Side-chain replacements in a minibinder designed against ribosomal protein uS10

Target, eukaryotic small ribosomal subunit protein uS10: MSQVAKDQKEQQIPSTVHRIRITLTSRNVRNLEKVCSDLVNRAKDKQLRVKGPVRLPTKILKITTRKTPNGEGSKTWETYEMRIHKRLIDLHSPSEIVKQITSIHIEPGVEVEVTIAQ

Starting minibinder, 63 residues: GDREEFYRYMDEAERAFRRGDREAGALALTRALIVLIIGAHEIPEEEVERMLRRFLEVRRRYL

Backbone model:
């Protein structure tokens, strides 16, 4: 019948299910999409209830600075534009460990923020 | 399983950091974290805590 490894075991004992919201933020859209896809696919494989990813508005950060600190010499300005992409995924998980993950900054990669929503 | 996959990503992250590829290292760390978040309910709680400690230690060391 089933000779699959331990992955197929289901216990009927209900544990507390936490509704968690995972917010993923990155400057690298390609990496962000890869991480979101991996997260959603894994959640589905575990038969966890998952919604998303929801695309939140992209934040554009512009920083314009003077090249010379005293303003003398050439009138040279450097403009740095940063696009910050954001995705939101809602997940139902029985694990208590996610309560300890409130905000994890992983620069320059994909930032992950986990919030408990009841 | 998920435990082995987590440590595989952690090793990948350390290798990337050691060669100076911070972006690849950070991505691998994020993927390890996702394996942990999604798979934690199937792993003994004591082991999950050890995995999280390893994750935080590597992040602190290289980031």
């Amino acid at each position: 019948m089933s000779q699959v490894a331990k992955d197929q075991k289901e216990q009927q004992i209900p544990s507390t299910v936490h509704r968690i919201r995972i917010t993923l933020t990155s400057r690298n859209v390609r990496n962000l999409e890869k991480v979101c896809s991996d997260l959603v696919n894994r959640a589905k494989d575990k038969q966890l209830r998952v919604k998303g990813p929801v695309r939140l508005p992209t934040k554009i950060l512009k920083i314009t600075t003077r090249k010379t600190p005293n303003g003398e010499g050439s009138k040279t300005w450097e403009t740095y534009e940063m696009r910050i992409h954001k995705r939101l995924i809602d997940l139902h998980s029985p694990s208590e460990i996610v309560k300890q993950i409130t905000s994890i900054h992983i620069e320059p990669g994909v930032e992950v923020e986990v919030t408990i929503a009841q | 399983g998920d435990r082995e996959e987590f440590y595989r990503y952690m090793d990948e992250a350390e290798r990337a950091f050691r060669r100076g590829d911070r972006e690849a290292g950070a991505l691998a760390l994020t993927r390890a974290l996702i394996v942990l978040i999604i798979g934690a309910h199937e792993i003994p709680e004591e082991e999950v805590e050890r995995m999280l400690r390893r994750f935080l230690e590597v992040r602190r060391r290289y980031l």

The site comprised a target helix running from Asn31 to Lys46, a second helical stretch around Ile97, and a loop bearing Ile101, Ile104, Ile106, Pro108 and Val110. Its nonpolar surface was bordered by the basic residues Lys34, Arg42 and Lys46. Helix 2 of the binder lay across this surface, helix 3 met the target's isoleucines, and helix 1 supplied salt bridges to Arg42 and Lys46.

All structures and outcomes described here were computed by modelling, and none was measured in the laboratory. Each mutant was built from, and compared with, the best design at that point, termed the template.

(1) E23Y/L63M gave a predicted loss of affinity. Like the glutamate it replaced, Tyr23 in helix 2 hydrogen-bonded to target Asn28 and Asn31 and touched Pro108, and it also reached Gly109. The terminal Met63 kept target Ile106 and added Glu107. Binder Arg31 no longer lay against target Lys34, but the contacts offered no clear explanation.

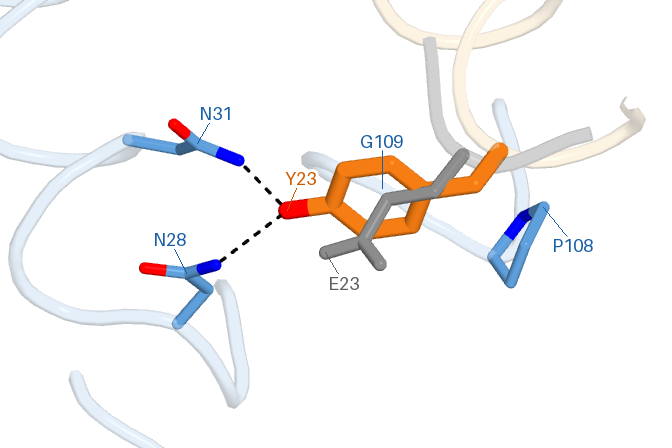
E23Y near target Asn28, Asn31, Pro108 and Gly109, with the old side chain in gray, the new one in orange and target residues in blue. These views use one predicted model apiece and draw its polar contacts as dashes; the discussion ignores those that don't recur across predictions.

(2) E23K/A40V was predicted to diminish binding severely, and the binder could not be placed reliably. In the template, Glu23 had hydrogen-bonded to target Asn28 and Asn31, while Ala40, also in helix 2, grazed Ser95 and Ile97. Either the charge reversal or crowding by the branched valine could have been responsible.

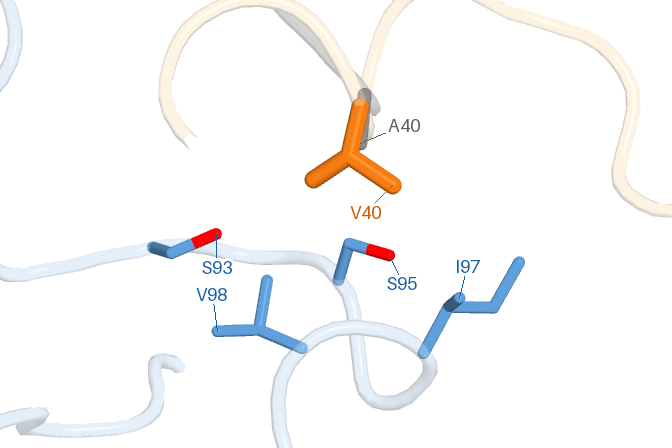
A40V with target Ser93, Ser95, Ile97 and Val98.

(3) R59Y was predicted to be harmful. Arg59 in helix 3 had rested on target Ile104, and the tyrosine covered both Ile104 and Ile106. Elsewhere, binder Leu52 gained target Gln100 and binder Arg31 left target Lys34. The wider nonpolar contact did not account for the result.

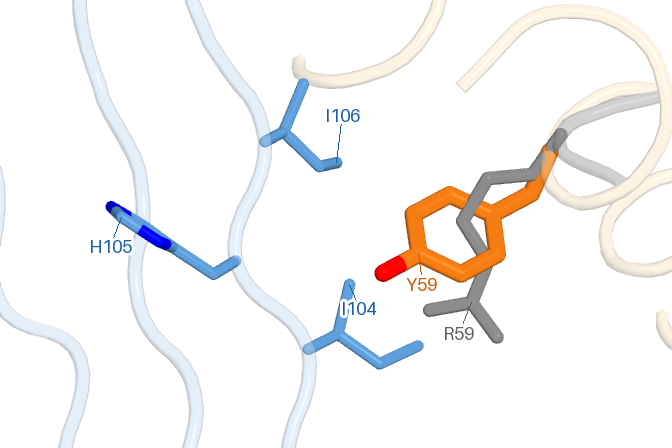
R59Y with target Ile104, His105 and Ile106, the old binder superimposed on the new pose.

(4) A26S left predicted affinity essentially unchanged. In helix 2, the packing of alanine against target Pro108 gave way to a hydrogen bond from serine to the backbone of Glu107, apparently an even exchange.

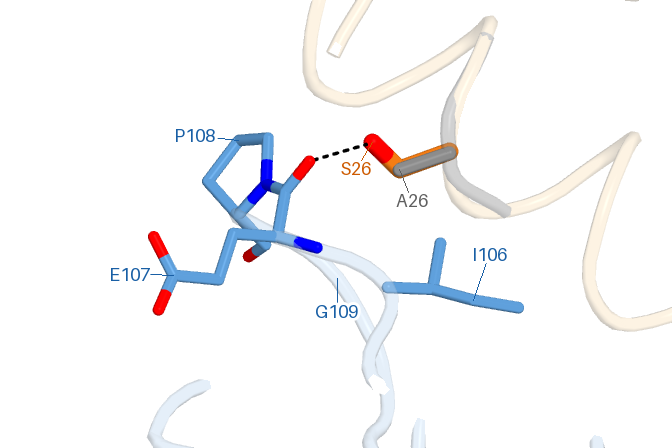
A26S beside the target loop from Ile106 to Gly109.

(5) R22Y was predicted to be harmless. Arginine and tyrosine both leaned on target Pro108 from helix 2, suggesting that this contact needed a nonpolar surface more than a charge. The template was retained.

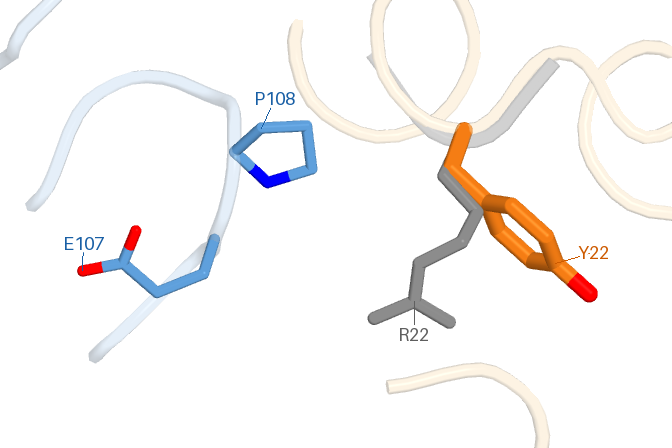
R22Y with target Glu107 and Pro108.

(6) With V35D/E45R, predicted affinity fell. Asp35 in helix 2 formed a salt bridge with target Arg42, against which the valine had packed. Arg45 in helix 3 paired with target Glu96, where the glutamate had lacked a lasting partner. Ion pairs must repay the cost of shedding water, and these may not have done so, although the two replacements were not tested separately.

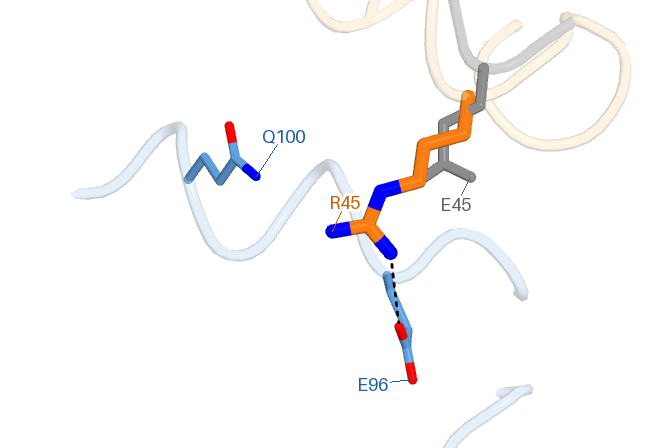
E45R with target Glu96 and Gln100.

(7) Y9A/E23F was predicted to diminish binding. Ala9 in helix 1 gave up the tyrosine's marginal contact with target Arg42. Phe23 touched target Gly109 in place of Pro108 and, lacking a polar group, could not hydrogen-bond to Asn28 or Asn31. Binder Thr30 and Ile34 also lost target Val35, so the cause could have been either polar or nonpolar.

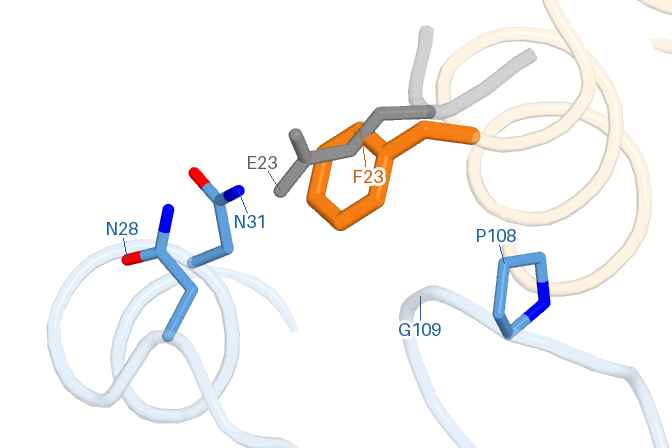
E23F with target Asn28, Asn31, Pro108 and Gly109.

(8) D2S/E23Y produced a predicted loss. In helix 1, Ser2 reduced the salt bridge with target Lys46 to a hydrogen bond. Tyr23 again kept both target asparagines and added Gly109, but binder Leu27, Thr30 and Arg31 lost their packing against target Asn31, Val110 and Lys34, respectively. The weaker electrostatic pairing or the bulky ring may have contributed.

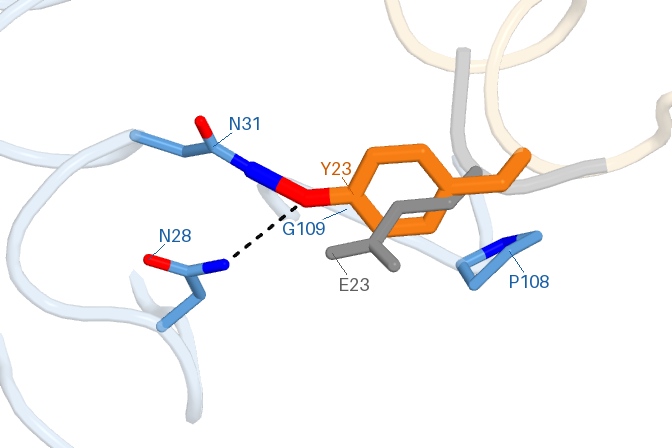
E23Y with target Asn28, Asn31, Pro108 and Gly109.

(9) R31F was predicted to boost binding. Arg31 in helix 2 had held a positive charge close to target Lys34. Phenylalanine kept the packing against that lysine and extended it to Val35 and Asp38. Relief of repulsion and better coverage of the target helix probably outweighed the lost contact between binder Leu63 and target Ile106. This mutant became the template.

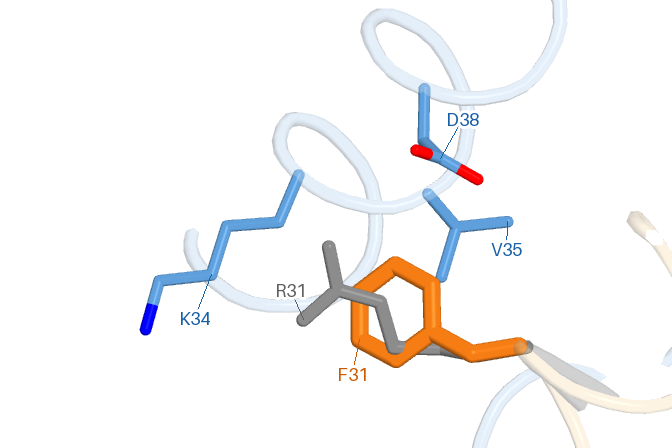
R31F with target Lys34, Val35 and Asp38.

(10) E5D/H41F made no appreciable difference to predicted affinity, but the binder adopted another pose. Asp5 in helix 1 lacked the glutamate's salt bridge to target Arg42. At the end of helix 2, His41 had touched target Lys46, Leu48, Pro94 and Ser95, whereas Phe41 met Lys59, Ile84 and Lys86. The comparison therefore said little about either replacement at the original site, and the template was kept.

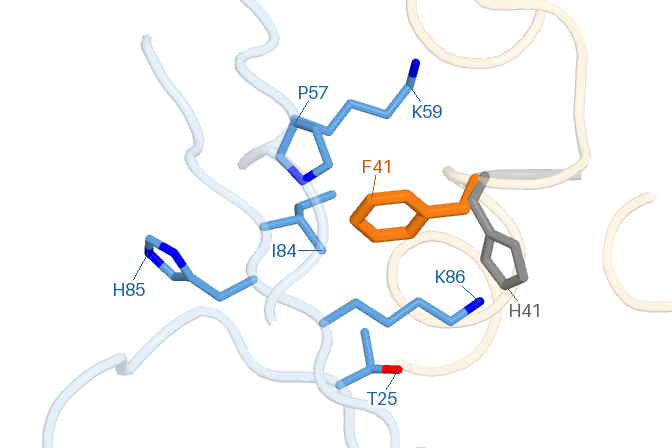
H41F with target residues including Lys59, Ile84 and Lys86, the old binder superimposed on the new pose.

(11) L52A lowered predicted affinity. Leu52 in helix 3 had packed against target Ile101, which alanine did not reach. Contacts along helix 2 were also rearranged, with binder Thr30 losing target Val110 and binder Ile38 moving from target Leu39 to Leu48. The leucine thus seemed both to cover nonpolar surface and to help seat the neighboring helix.

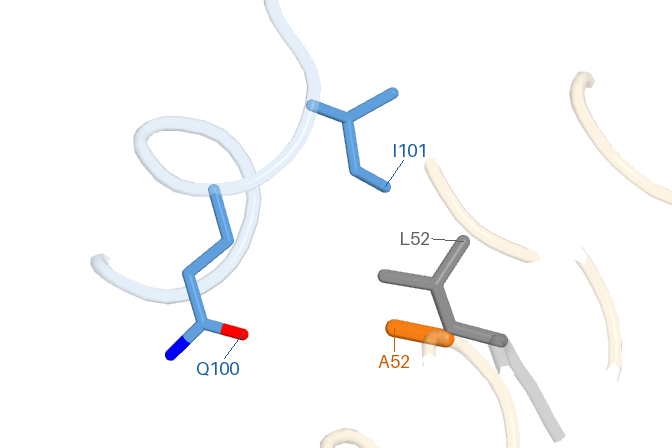
L52A with target Gln100 and Ile101.

(12) A40G gave a predicted gain. Alanine had brushed target Ser95 and Ile97, and glycine brushed only Ser95. Binder Leu36 now reached target Ile97 and binder Glu23 gained a hydrogen bond to target Asn31, although binder Val35 lost target Arg42 and binder His41 lost target Lys46 and Leu48. Glycine usually destabilizes a helix, but removing the methyl group may have let helix 2 settle more favorably. The replacement was carried forward.

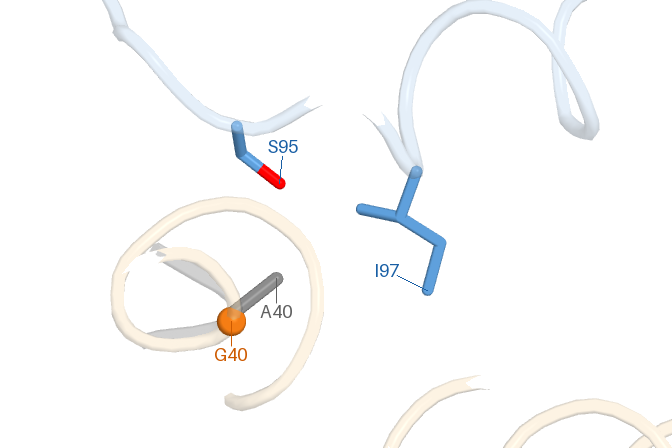
A40G with target Ser95 and Ile97.

(13) R22Q was predicted to be neutral and was not adopted. Glutamine lay against target Pro108 as arginine had, again suggesting that the charge at this binder position was dispensable.

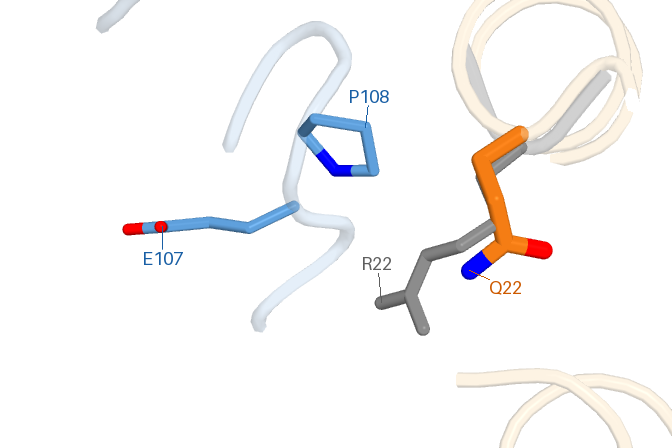
R22Q with target Glu107 and Pro108.

(14) E5D/H41F, now made on the template containing Gly40, raised predicted affinity. Asp5 kept the salt bridge to target Arg42 and also packed against it, and binder Asp2 gained a bridge to the same arginine. His41 had touched only target Pro94 and Ser95, whereas Phe41 added Lys46 and Leu48, plausibly because its larger, nonpolar ring suited this patch. Neither replacement could be credited alone, and the contrast with mutant 10 suggested that their effect depended on the background. Both entered the template.

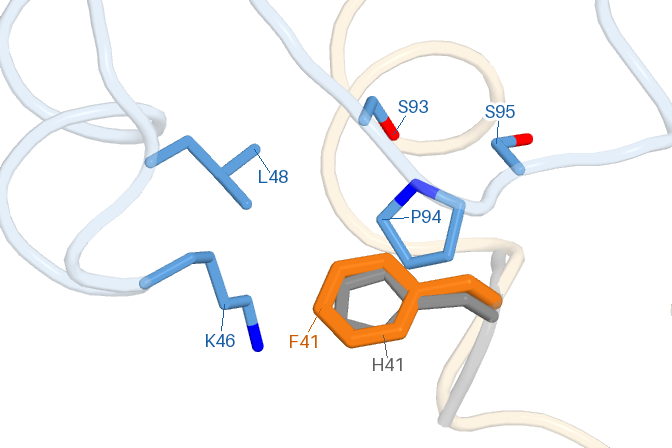
H41F with target Lys46, Leu48, Ser93, Pro94 and Ser95.

(15) F41Q/V48L was predicted to be harmful. Gln41 retained target Pro94 but relinquished Lys46, Leu48 and Ser95, while the leucine in helix 3 contacted target Ile97 just as the valine had. Removal of the ring was the likelier cause, and a new hydrogen bond from the backbone of binder Ile37 to target Ser93 evidently did not compensate.

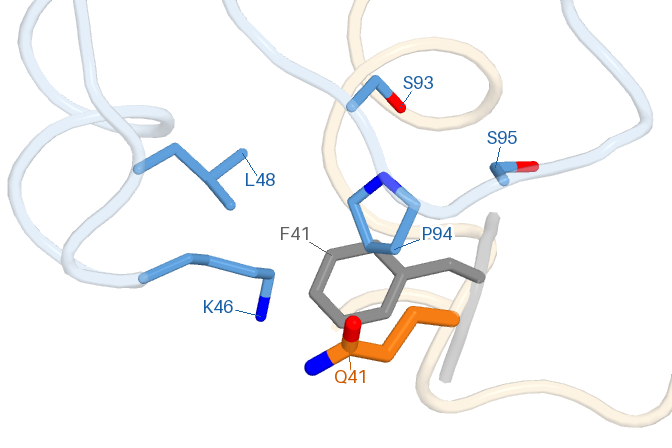
F41Q with target Lys46, Leu48, Ser93, Pro94 and Ser95.

(16) Predicted affinity dropped with A26G/L27F. Gly26 lost the alanine's contact with target Pro108 and only skimmed Ile106 and Gly109. Leu27 had packed against target Asn31, and Phe27 added Asn28, Val35, Gly109 and Val110. However, hydrogen bonds from binder Glu23 to target Asn31 and from binder Thr30 to the backbone of target Val110 disappeared. The ring may have displaced these partners, or the glycine may have loosened helix 2.

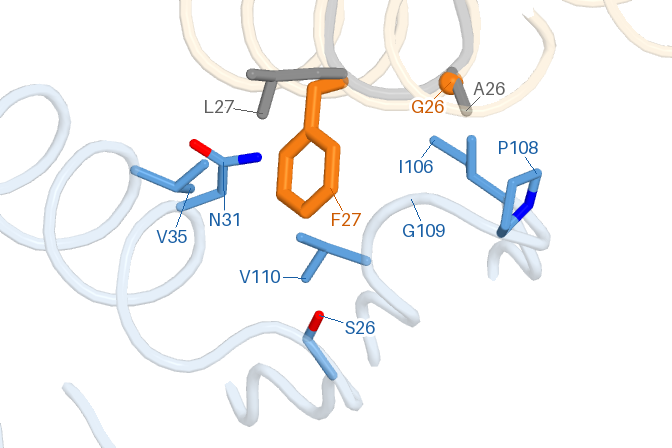
L27F and A26G with target residues including Asn31, Val35, Pro108 and Val110.

(17) L27Q resulted in a predicted loss. Glutamine still lay against target Asn31, but binder Arg22 left target Pro108, and the hydrogen bond from binder Thr30 to the target Val110 backbone was again absent. Together with the previous mutant, this suggested that leucine's shape and nonpolar character helped align helix 2 with the target loop.

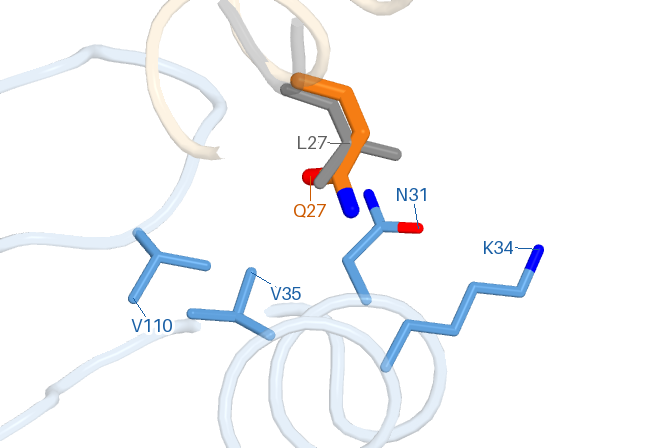
L27Q with target Asn31, Lys34, Val35 and Val110.

(18) L29P/L33F caused a large predicted loss, and no dependable binding pose was obtained. Leu29 had only grazed target Ile106, but Leu33 had nestled among Ile101, Ile104 and Val112. Proline lacks the amide hydrogen needed within a helix and may have distorted helix 2, while phenylalanine may have overfilled the pocket. These effects could not be separated.

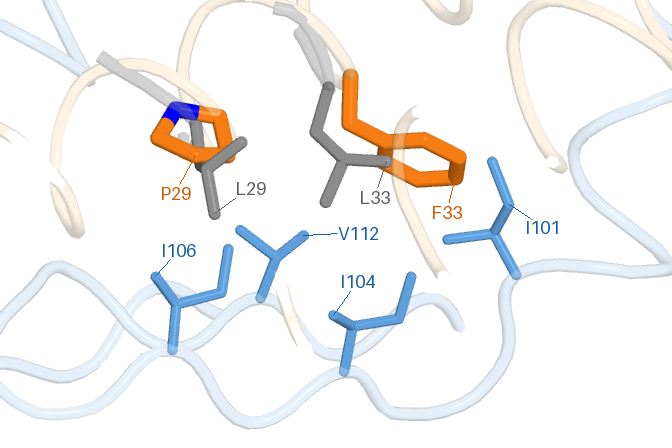
L33F and L29P with target Ile101, Ile104, Ile106 and Val112, the mutant superimposed on the earlier design's pose.

The best design overall was mutant 14, which carried E5D/R31F/A40G/H41F. Its predicted affinity was far higher than that of the starting binder, and its interface was modelled with confidence.

Final minibinder: GDREDFYRYMDEAERAFRRGDREAGALALTFALIVLIIGGFEIPEEEVERMLRRFLEVRRRYL

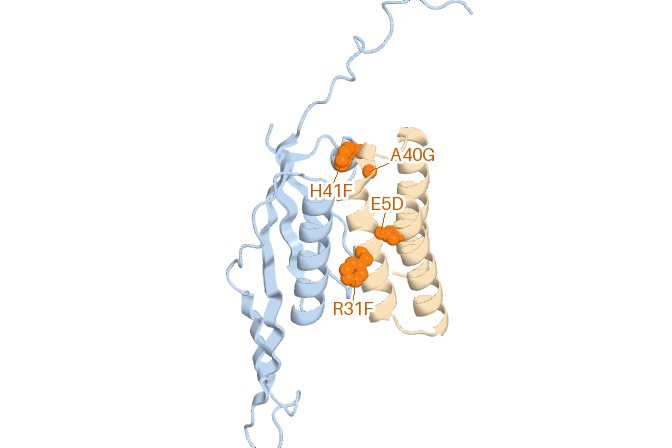
The final complex, with the target in pale blue, the binder in pale orange and side chains that differ from the start as orange spheres.

Taken together, the predictions favored an intact helix 2 presenting nonpolar side chains to this target. Binder Leu33, Ile34, Ile37 and Ile38 formed the center of the interface, covering target Val35, Leu39, Ile101, Ile104 and Val112. From helix 3, Val48, Leu52 and Phe55 covered target Ile97, Ile104 and Ile106. The preferred design placed a phenylalanine at binder position 31, against target Lys34 and Val35, and another at 41, between target Leu48 and Pro94, with glycine at 40 beside target Ser95.

Around this center, the predictions favored keeping acidic residues at binder positions 2, 5 and 42, opposite target Arg42 and Lys46. They also favored keeping Glu23 beside target Asn28 and Asn31, together with Leu27 and the hydrogen bond from Thr30 to the target backbone at Val110. Binder position 22 tolerated both tyrosine and glutamine, and position 26 tolerated serine.

The results argued against a positive charge facing target Lys34, truncation of binder Leu52, glutamine at 27 and tyrosine at 59. Proline within helix 2, extra bulk at 23, 27, 33 or 40, lysine at 23 and glutamine at 41 also warranted caution, although each was tested only alongside another replacement. Added contacts or salt bridges did not by themselves ensure a predicted gain.